# Substitutions in a minibinder against ribosomal protein uS5

The target was the bacterial small ribosomal subunit protein uS5.

Target sequence: MKYQKTEKKEFEEKVIEISRISRTVKGGRRIRFRALVVIGNRNGKAGYGVAKSTEVVDAISKAINQAKKKMLTIQLNEHKSISREIKVKYASAQVILKPATTGTSLVAGGPVRSVVEAFGINNIISKNIGSANKINIVKAVFLALKRLS

Starting minibinder sequence: EREFTEEEEERFFREAKKLVKFFLKNFKGNNPLDFTYSPDDDGDEDEDEFFSRLFKFVKQLFQEYDREELKKLLS

Predicted structure:
């Protein structure tokens, strides 16, 4: 008879970026990977994580665990969007988030899209100014959503 | 672009199998995987190319095959 798996995932996970990081150490390991992930329930709760490892899958696993420890919960309006416009700066990354009504859909690029989707935001417009550093962009989005919550 | 040696090819498919198993276990809905791979300037262009080709291959597998087909390929 076959076993049934009864475990349910509380969160969907998405890898945003995998970076190869060179580290020169005397006589030791030189290559590591850094993973940037976001996890969320598509219903107002998400987190992100950044972790390193010599193995890609281990870096991703560590980042997922980190994200689970730092979850943010927000309130979505009737249009599955945010309550008001906000502009946030993190390091050299600027992110502007604007609420939108049902039917506008998601006008967001790359890392911003991944984060807002994890929260279940379906109607939002975003603009990124300055740095294209995906980690800083994700941090800026989370900071913005935290200020609105 | 360049051809892999037999050893590189064996490593390539071993790593691909590892990644596919991991993504199937941890990701719902699962296609396509659109994460960015960012190589670093460490002077080892062969390793950068290896992982770039590896992630592209894995993404293509998830575009071409559904979850049940991928599980069969792993058996």
């Amino acid at each position: 008879m076959k076993y049934q798996k009864t475990e349910k995932k509380e969160f969907e996970e998405k890898v945003i970026e995998i970076s190869r990081i060179s580290r020169t150490v005397k006589g030791g390991r030189r290559i590591r990977f850094r993973a940037l992930v976001v996890i969320g329930n598509r219903n107002g709760k998400a987190g992100y994580g950044v972790a390193k490892s010599t193995e890609v899958v281990d870096a991703i696993s560590k980042a997922i665990n980190q994200a689970k420890k730092k979850m943010l919960t927000i309130q979505l309006n009737e249009h599955k969007s945010i309550s008001r416009e906000i502009k946030v700066k993190y390091a050299s990354a600027q992110v502007i988030l604007k609420p939108a009504t049902t039917g506008t859909s998601l006008v967001a690029g790359g890392p911003v899209r991944s984060v807002v989707e994890a929260f279940g935001i379906n109607n939002i417009i975003s603009k990124n100014i300055g740095s294209a550093n995906k980690i800083n962009i994700v941090k800026a989005v989370f900071l913005a959503l935290k200020r609105l919550s | 672009e360049r051809e892999f040696t037999e050893e590189e090819e064996e490593r390539f498919f071993r790593e691909a199998k590892k990644l596919v198993k991991f993504f199937l276990k941890n990701f719902k809905g699962n296609n396509p995987l659109d994460f960015t791979y960012s190589p670093d300037d460490d002077g080892d262009e062969d390793e950068d190319e290896f992982f770039s080709r590896l992630f592209k291959f894995v993404k293509q597998l998830f575009q071409e095959y559904d979850r049940e087909e991928l599980k069969k390929l792993l058996s």

All structures and binding changes described here are computational predictions, not experimental observations.

## Trial 1: D34G

Binder loop residue D34 formed a salt bridge with target K14. With D34G, predicted binding was essentially unchanged, and the starting design remained the baseline. Glycine gave up the bridge and only grazed target V15, suggesting that this charge pair contributed little.

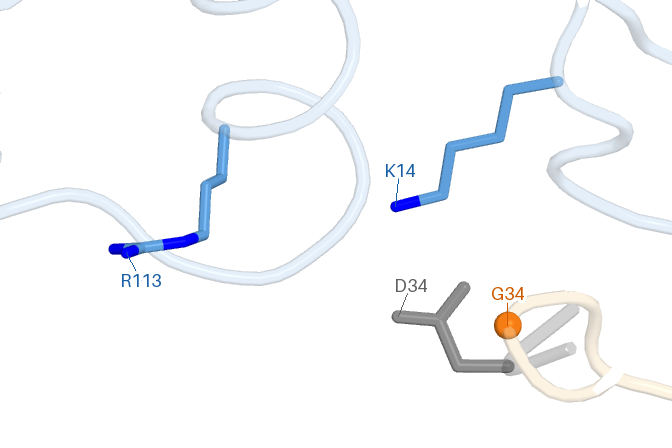
D34G beside target K14 and R113, with the old side chain in gray, the new residue in orange and target residues in blue. Dashes in these pictures mark polar contacts in a single prediction; the text counts only contacts that most of the models share.

## Trial 2: D44E + F51E + F55Y

Binder loop residue D44 lay at the edge of target R20. In the second helix, F51 rested against target F33, and F55 against target I18 and V56. The modelled interface deteriorated sharply, and the substitutions were dropped. The variant could not be placed reliably on the target. Making both phenylalanine positions more polar may have disrupted hydrophobic packing, but no single substitution could be blamed.

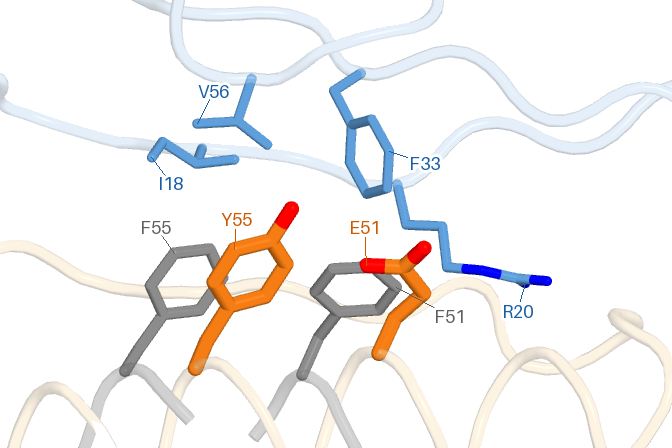
F51E and F55Y with target I18, R20, F33 and V56.

## Trial 3: Y37F

Y37, in the binder's strand, lay against target I18 and R20. Predicted binding was stronger with Y37F, which became the baseline. Phenylalanine kept the same partners. The ring apparently supplied the useful contact, and removing the hydroxyl may have suited the nonpolar surface of isoleucine and the arginine stem.

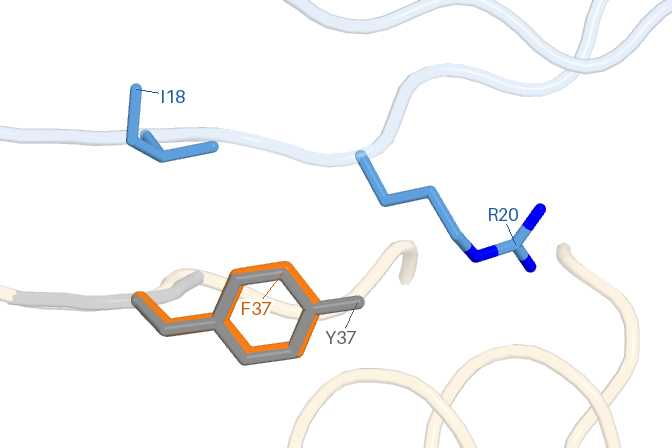
Y37F with target I18 and R20.

## Trial 4: D42L

In the new baseline, binder loop residue D42 made only marginal contact with target R29. D42L weakened predicted binding and was not kept. Leucine found no lasting partner on the target. The contacts did not explain the loss, although an acidic loop may be better suited to this arginine-rich region.

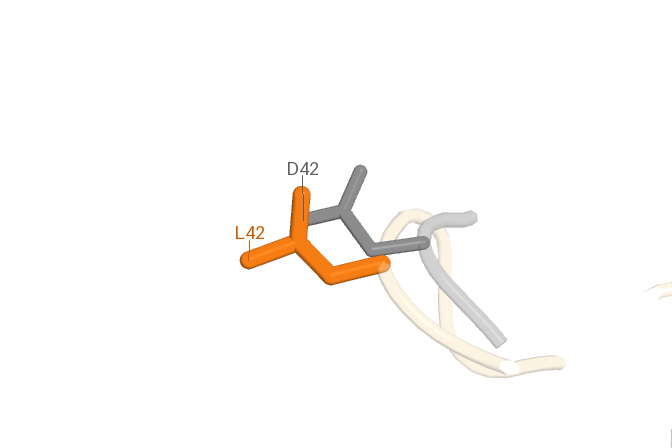
D42L, with no target residue close enough to be drawn.

## Trial 5: D40M

Binder D40, in the loop after the strand, touched target R20, I21 and S22 and hydrogen-bonded to S22, including its backbone. D40M left predicted binding about level, so the baseline stood. Methionine retained the packing without the hydrogen bonds, while binder E47 lost contact with target I31. Its flexible, nonpolar chain may have compensated for the missing polar interactions.

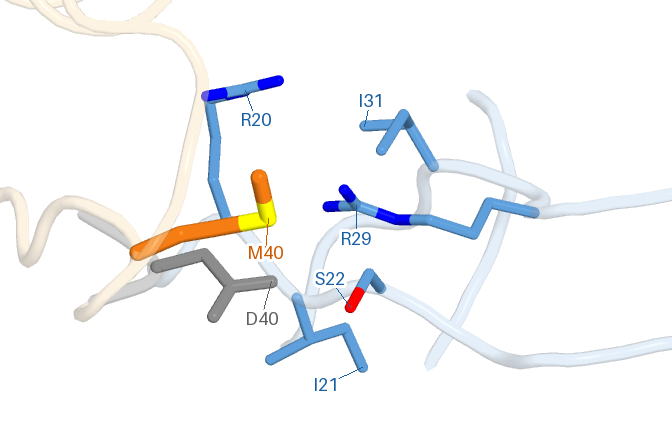
D40M with target R20, I21, S22, R29 and I31.

## Trial 6: F27W + D34M + P39Q

These substitutions all fell in binder loops. F27 nestled among target E13, V15, I60 and I64, D34 paired with target K14, and P39 brushed target R20. Predicted binding was much weaker, and the set was discarded. No dependable bound arrangement emerged. Because the D34 bridge had been dispensable in trial 1, crowding by tryptophan or loss of proline's rigidity seemed likelier causes, though neither was isolated.

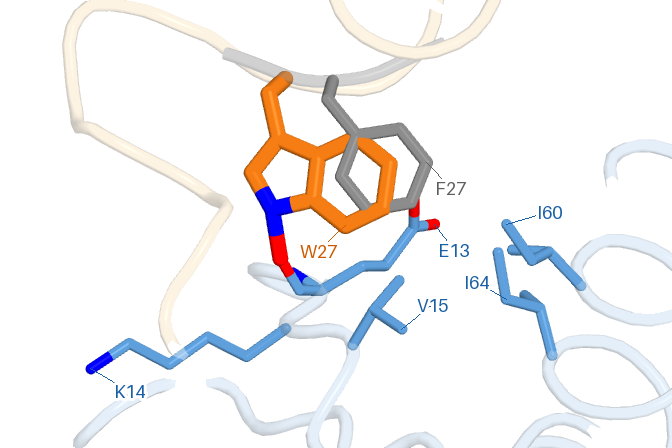
F27W with target E13, K14, V15, I60 and I64.

## Trial 7: F35Y

Just before the binder's strand, F35 covered target V15, I16 and I18. F35Y caused a large deterioration of the modelled interface and was rejected. Of those partners, tyrosine retained only V15, and binder E47 shifted from target I31 to R20. The hydroxyl probably fitted poorly in this hydrophobic patch, echoing the preference at binder position 37.

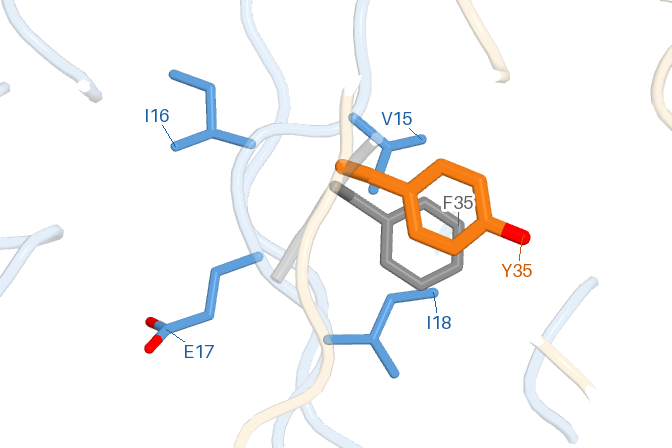
F35Y with target V15, I16, E17 and I18.

## Trial 8: F27I + D42E + F55D

Binder F27 contacted target E13, V15, I60 and I64, D42 skimmed target R29, and F55 lay over target I18 and V56. Together, the substitutions made predicted binding far weaker, and none was retained. The variant's position on the target was uncertain. A smaller side chain at 27 and a charge facing nonpolar residues at 55 were both plausible liabilities.

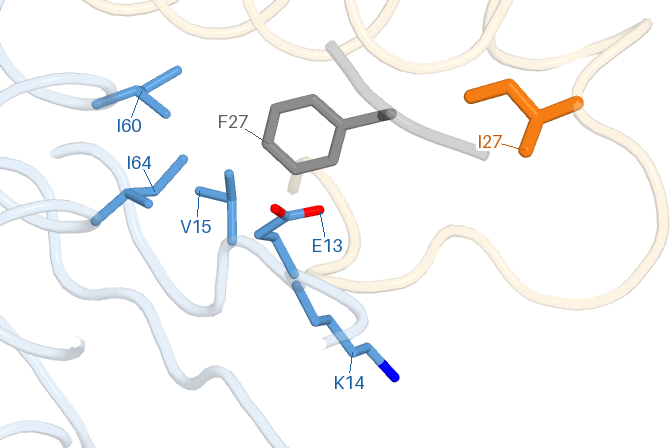
F27I, with the variant overlaid on the baseline's pose, beside target E13, K14, V15, I60 and I64.

## Trial 9: F22I + F35M + T36E

F22, in the binder's first helix, met target V57 and I60, while F35 covered target V15, I16 and I18. Binder strand residue T36 made backbone hydrogen bonds with target I16 and I18 and touched K134. The modelled interface deteriorated severely, leaving the baseline in place. No credible docked structure was obtained. Losing aromatic packing and a strand-favoring threonine could each have contributed.

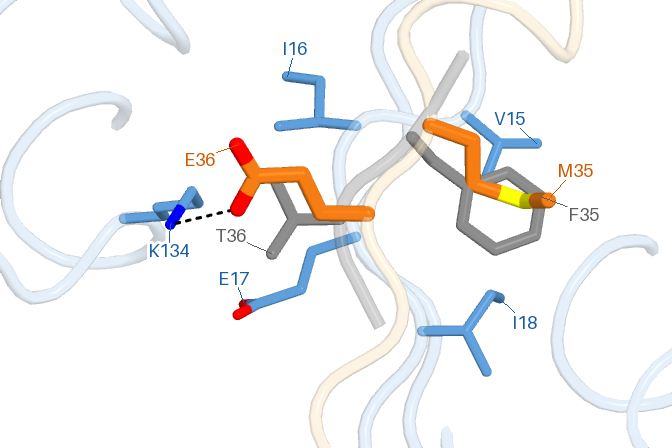
T36E and F35M with target V15, I16, E17, I18 and K134.

## Trial 10: D40Y

Binder D40 lay along target R20, I21 and S22, hydrogen-bonding to the serine. Predicted binding was weaker with D40Y, which was set aside. Tyrosine still touched target R20 and S22 and gained a backbone hydrogen bond to R20, but lost I21 and the hydrogen bonds to S22. Since methionine had been tolerated without those bonds, the rigid ring's poorer fit near I21 was the likelier cause.

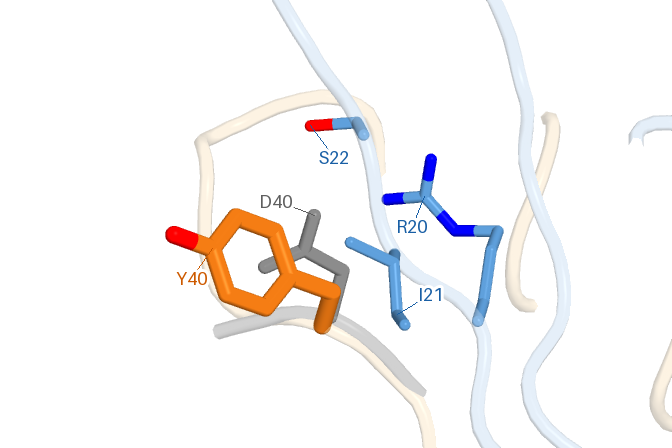
D40Y with target R20, I21 and S22.

## Trial 11: S38T

Binder strand residue S38 paired through its backbone with target I18 and R20, hydrogen-bonded to E17 and touched S19. The modelled interface improved with S38T, and this substitution joined Y37F in the baseline. Threonine preserved all these interactions, and its branched side chain probably steadied the extended strand. Elsewhere, an unfavorable approach of binder E15 to target E55 disappeared, as did the contact of binder E47 with target I31.

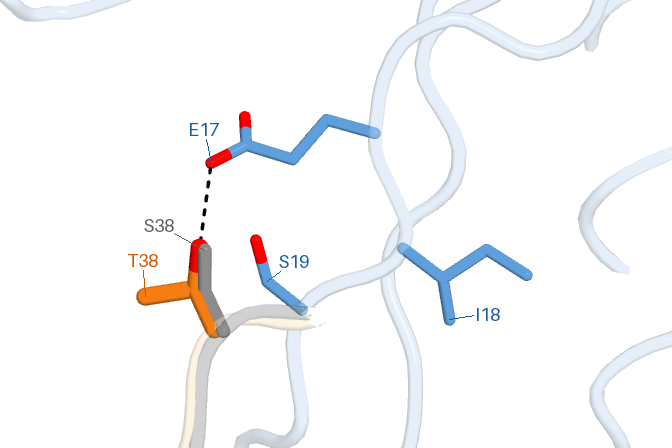
S38T with target E17, I18 and S19.

## Trial 12: F23L

F23, in the binder's first helix, leaned against target I60. Predicted binding fell steeply with F23L, so phenylalanine stayed. Leucine made no persistent contact with the target. Hydrophobicity alone was apparently insufficient where the longer reach of a ring was needed.

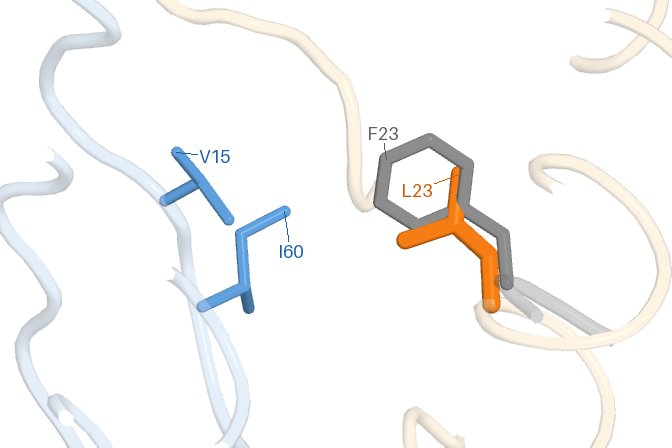
F23L with target V15 and I60.

## Trial 13: F22Y

Binder F22 sat against V57 and I60 on a target helix. F22Y gave weaker predicted binding and was not adopted. Tyrosine kept both partners, so the contacts offered no direct explanation. The added hydroxyl may have been too polar or too bulky for the site.

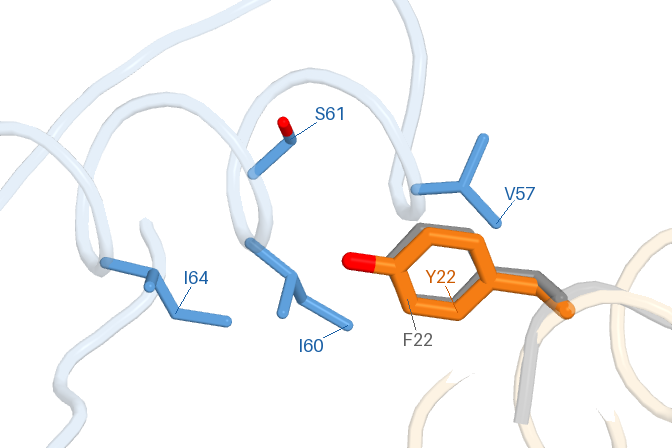
F22Y with target V57, I60, S61 and I64.

## Trial 14: F22W

F22W placed a larger ring at the same binder position, facing target V57 and I60. The modelled interface deteriorated, and F22 was retained. Tryptophan held those contacts, but binder F23 lost target I60, binder F27 lost target I64, and the salt bridge from binder K18 to target E55 broke. The extra bulk probably displaced its neighbors. Both replacements pointed to a site sized for phenylalanine.

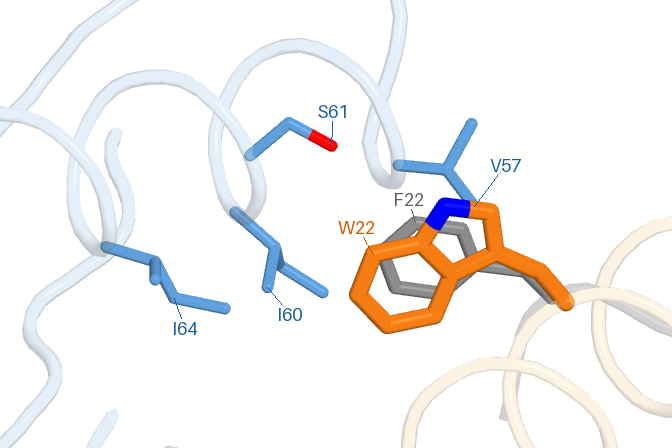
F22W with target V57, I60, S61 and I64.

## Trial 15: F51D

In the binder's second helix, F51 now contacted both target R20 and F33. Predicted binding was much weaker with F51D, and the baseline did not change. Aspartate still touched F33 and formed a salt bridge with R20, as did binder E47. With binder D48 already paired to that arginine, the added acid may have crowded like charges together while sacrificing aromatic packing.

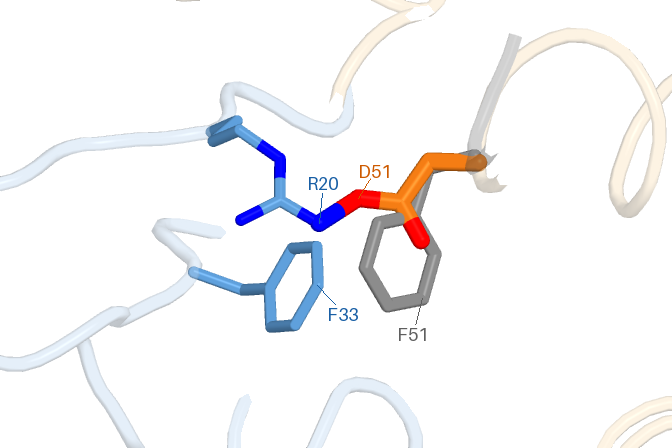
F51D with target R20 and F33.

## Trial 16: K28S + D48N + F51D

Binder loop residue K28 formed a salt bridge with target E7. In the second helix, D48 paired with target R20, and F51 touched R20 and target F33. This combination strengthened predicted binding and became the baseline.

D51 took over the bridge to R20 and kept contact with F33, while N48 only brushed R20. S28 lightly touched target K9, E12 and E13. Nearby, binder N30 gained packing and a hydrogen bond with target E12, and binder N31 met target K14.

Because F51D alone had been strongly unfavorable, its effect depended on the accompanying substitutions. D48N may have relieved charge crowding, and K28S may have let the loop settle closer, but their contributions were not separated.

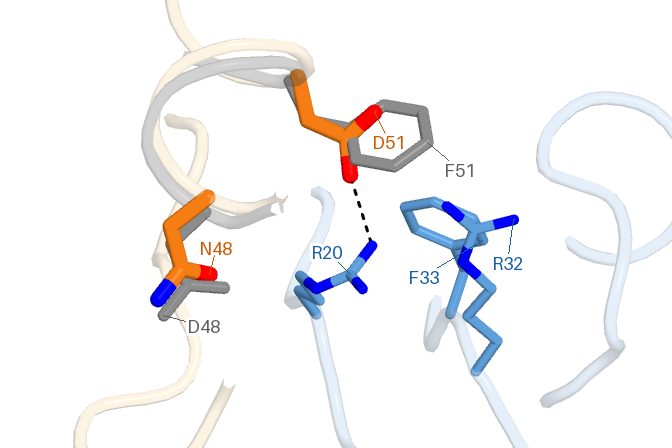
F51D and D48N with target R20, R32 and F33.

## Trial 17: T36V

Binder T36 joined target I16 and I18 through backbone hydrogen bonds and touched K134. With T36V, the modelled interface deteriorated greatly, so threonine was kept. Valine, similar in shape, maintained those contacts. However, binder N30 lost its interactions with target E12, and binder N31 lost its hydrogen bond to the target E13 backbone, while binder F27 gained contact with target K14. The threonine hydroxyl may have helped organize the preceding loop indirectly.

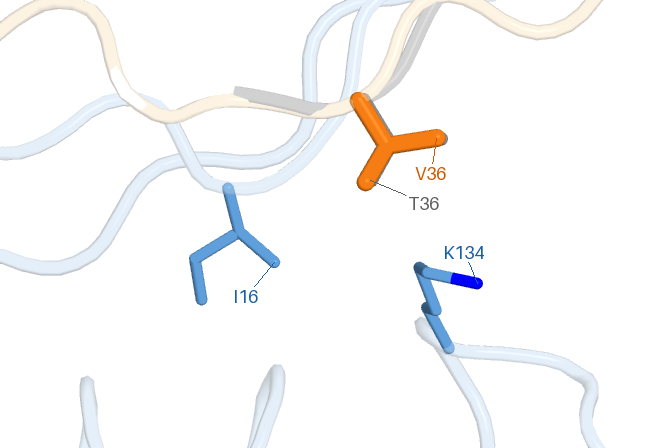
T36V with target I16 and K134.

## Trial 18: K17R + P32G + T36V

Binder K17, in the first helix, had no regular target partner. Loop residue P32 made a backbone hydrogen bond to target K14, and T36 paired with target I16 and I18 beside K134. Predicted binding was weaker, and the set was not carried forward.

R17 remained unengaged, G32 lost the hydrogen bond and only skimmed target V15, and V36 kept the strand contacts. Binder N30 again lost target E12, and binder F27 lost target I64. The decline was smaller than with T36V alone, so the added substitutions apparently offset part of it, for reasons the contacts did not reveal.

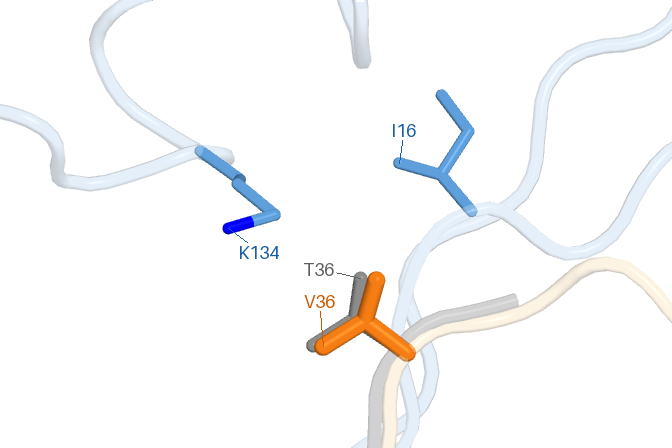
T36V with target I16 and K134.

## Overall result

The best design came from trial 16 and carried K28S + Y37F + S38T + D48N + F51D. Its predicted binding was much stronger than that of the starting design, and its interface was modelled with confidence.

Final minibinder sequence: EREFTEEEEERFFREAKKLVKFFLKNFSGNNPLDFTFTPDDDGDEDENEFDSRLFKFVKQLFQEYDREELKKLLS

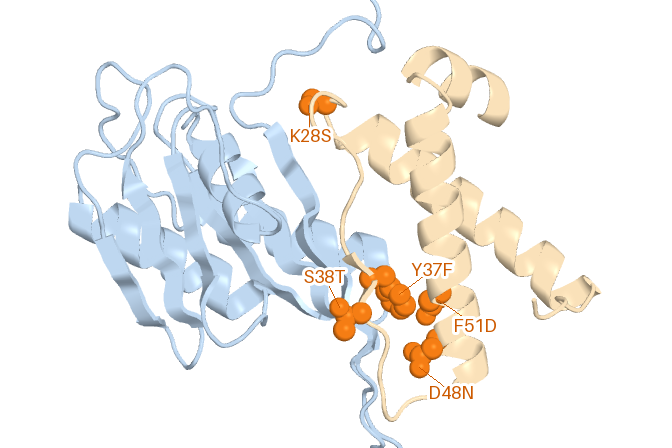
The final complex, with the target in pale blue, the binder in pale orange and side chains that differ from the start as orange spheres.

## What the target wants from a binder

The predictions favored a binder strand paired with the backbone of target I16, I18 and R20. Threonine was preferred at binder positions 36 and 38, and phenylalanine at 37. Beside the strand, phenylalanines at binder positions 22, 23 and 35 covered the hydrophobic surface of target V15, I16, I18, V57 and I60. Binder F27 and F55 extended this packing, although they were only replaced in combinations.

Around that core, the modelled interface benefited from a combination in which binder D51 paired with target R20 beside a neutral N48, and the N30–P32 loop hydrogen-bonded along target E12–K14. Binder position 34 tolerated glycine, and position 40 tolerated methionine.

The predictions argued against tyrosine at binder positions 22, 35, 37 and 40, tryptophan at 22, leucine at 23 or 42, valine at 36, and aspartate at 51 without accompanying substitutions.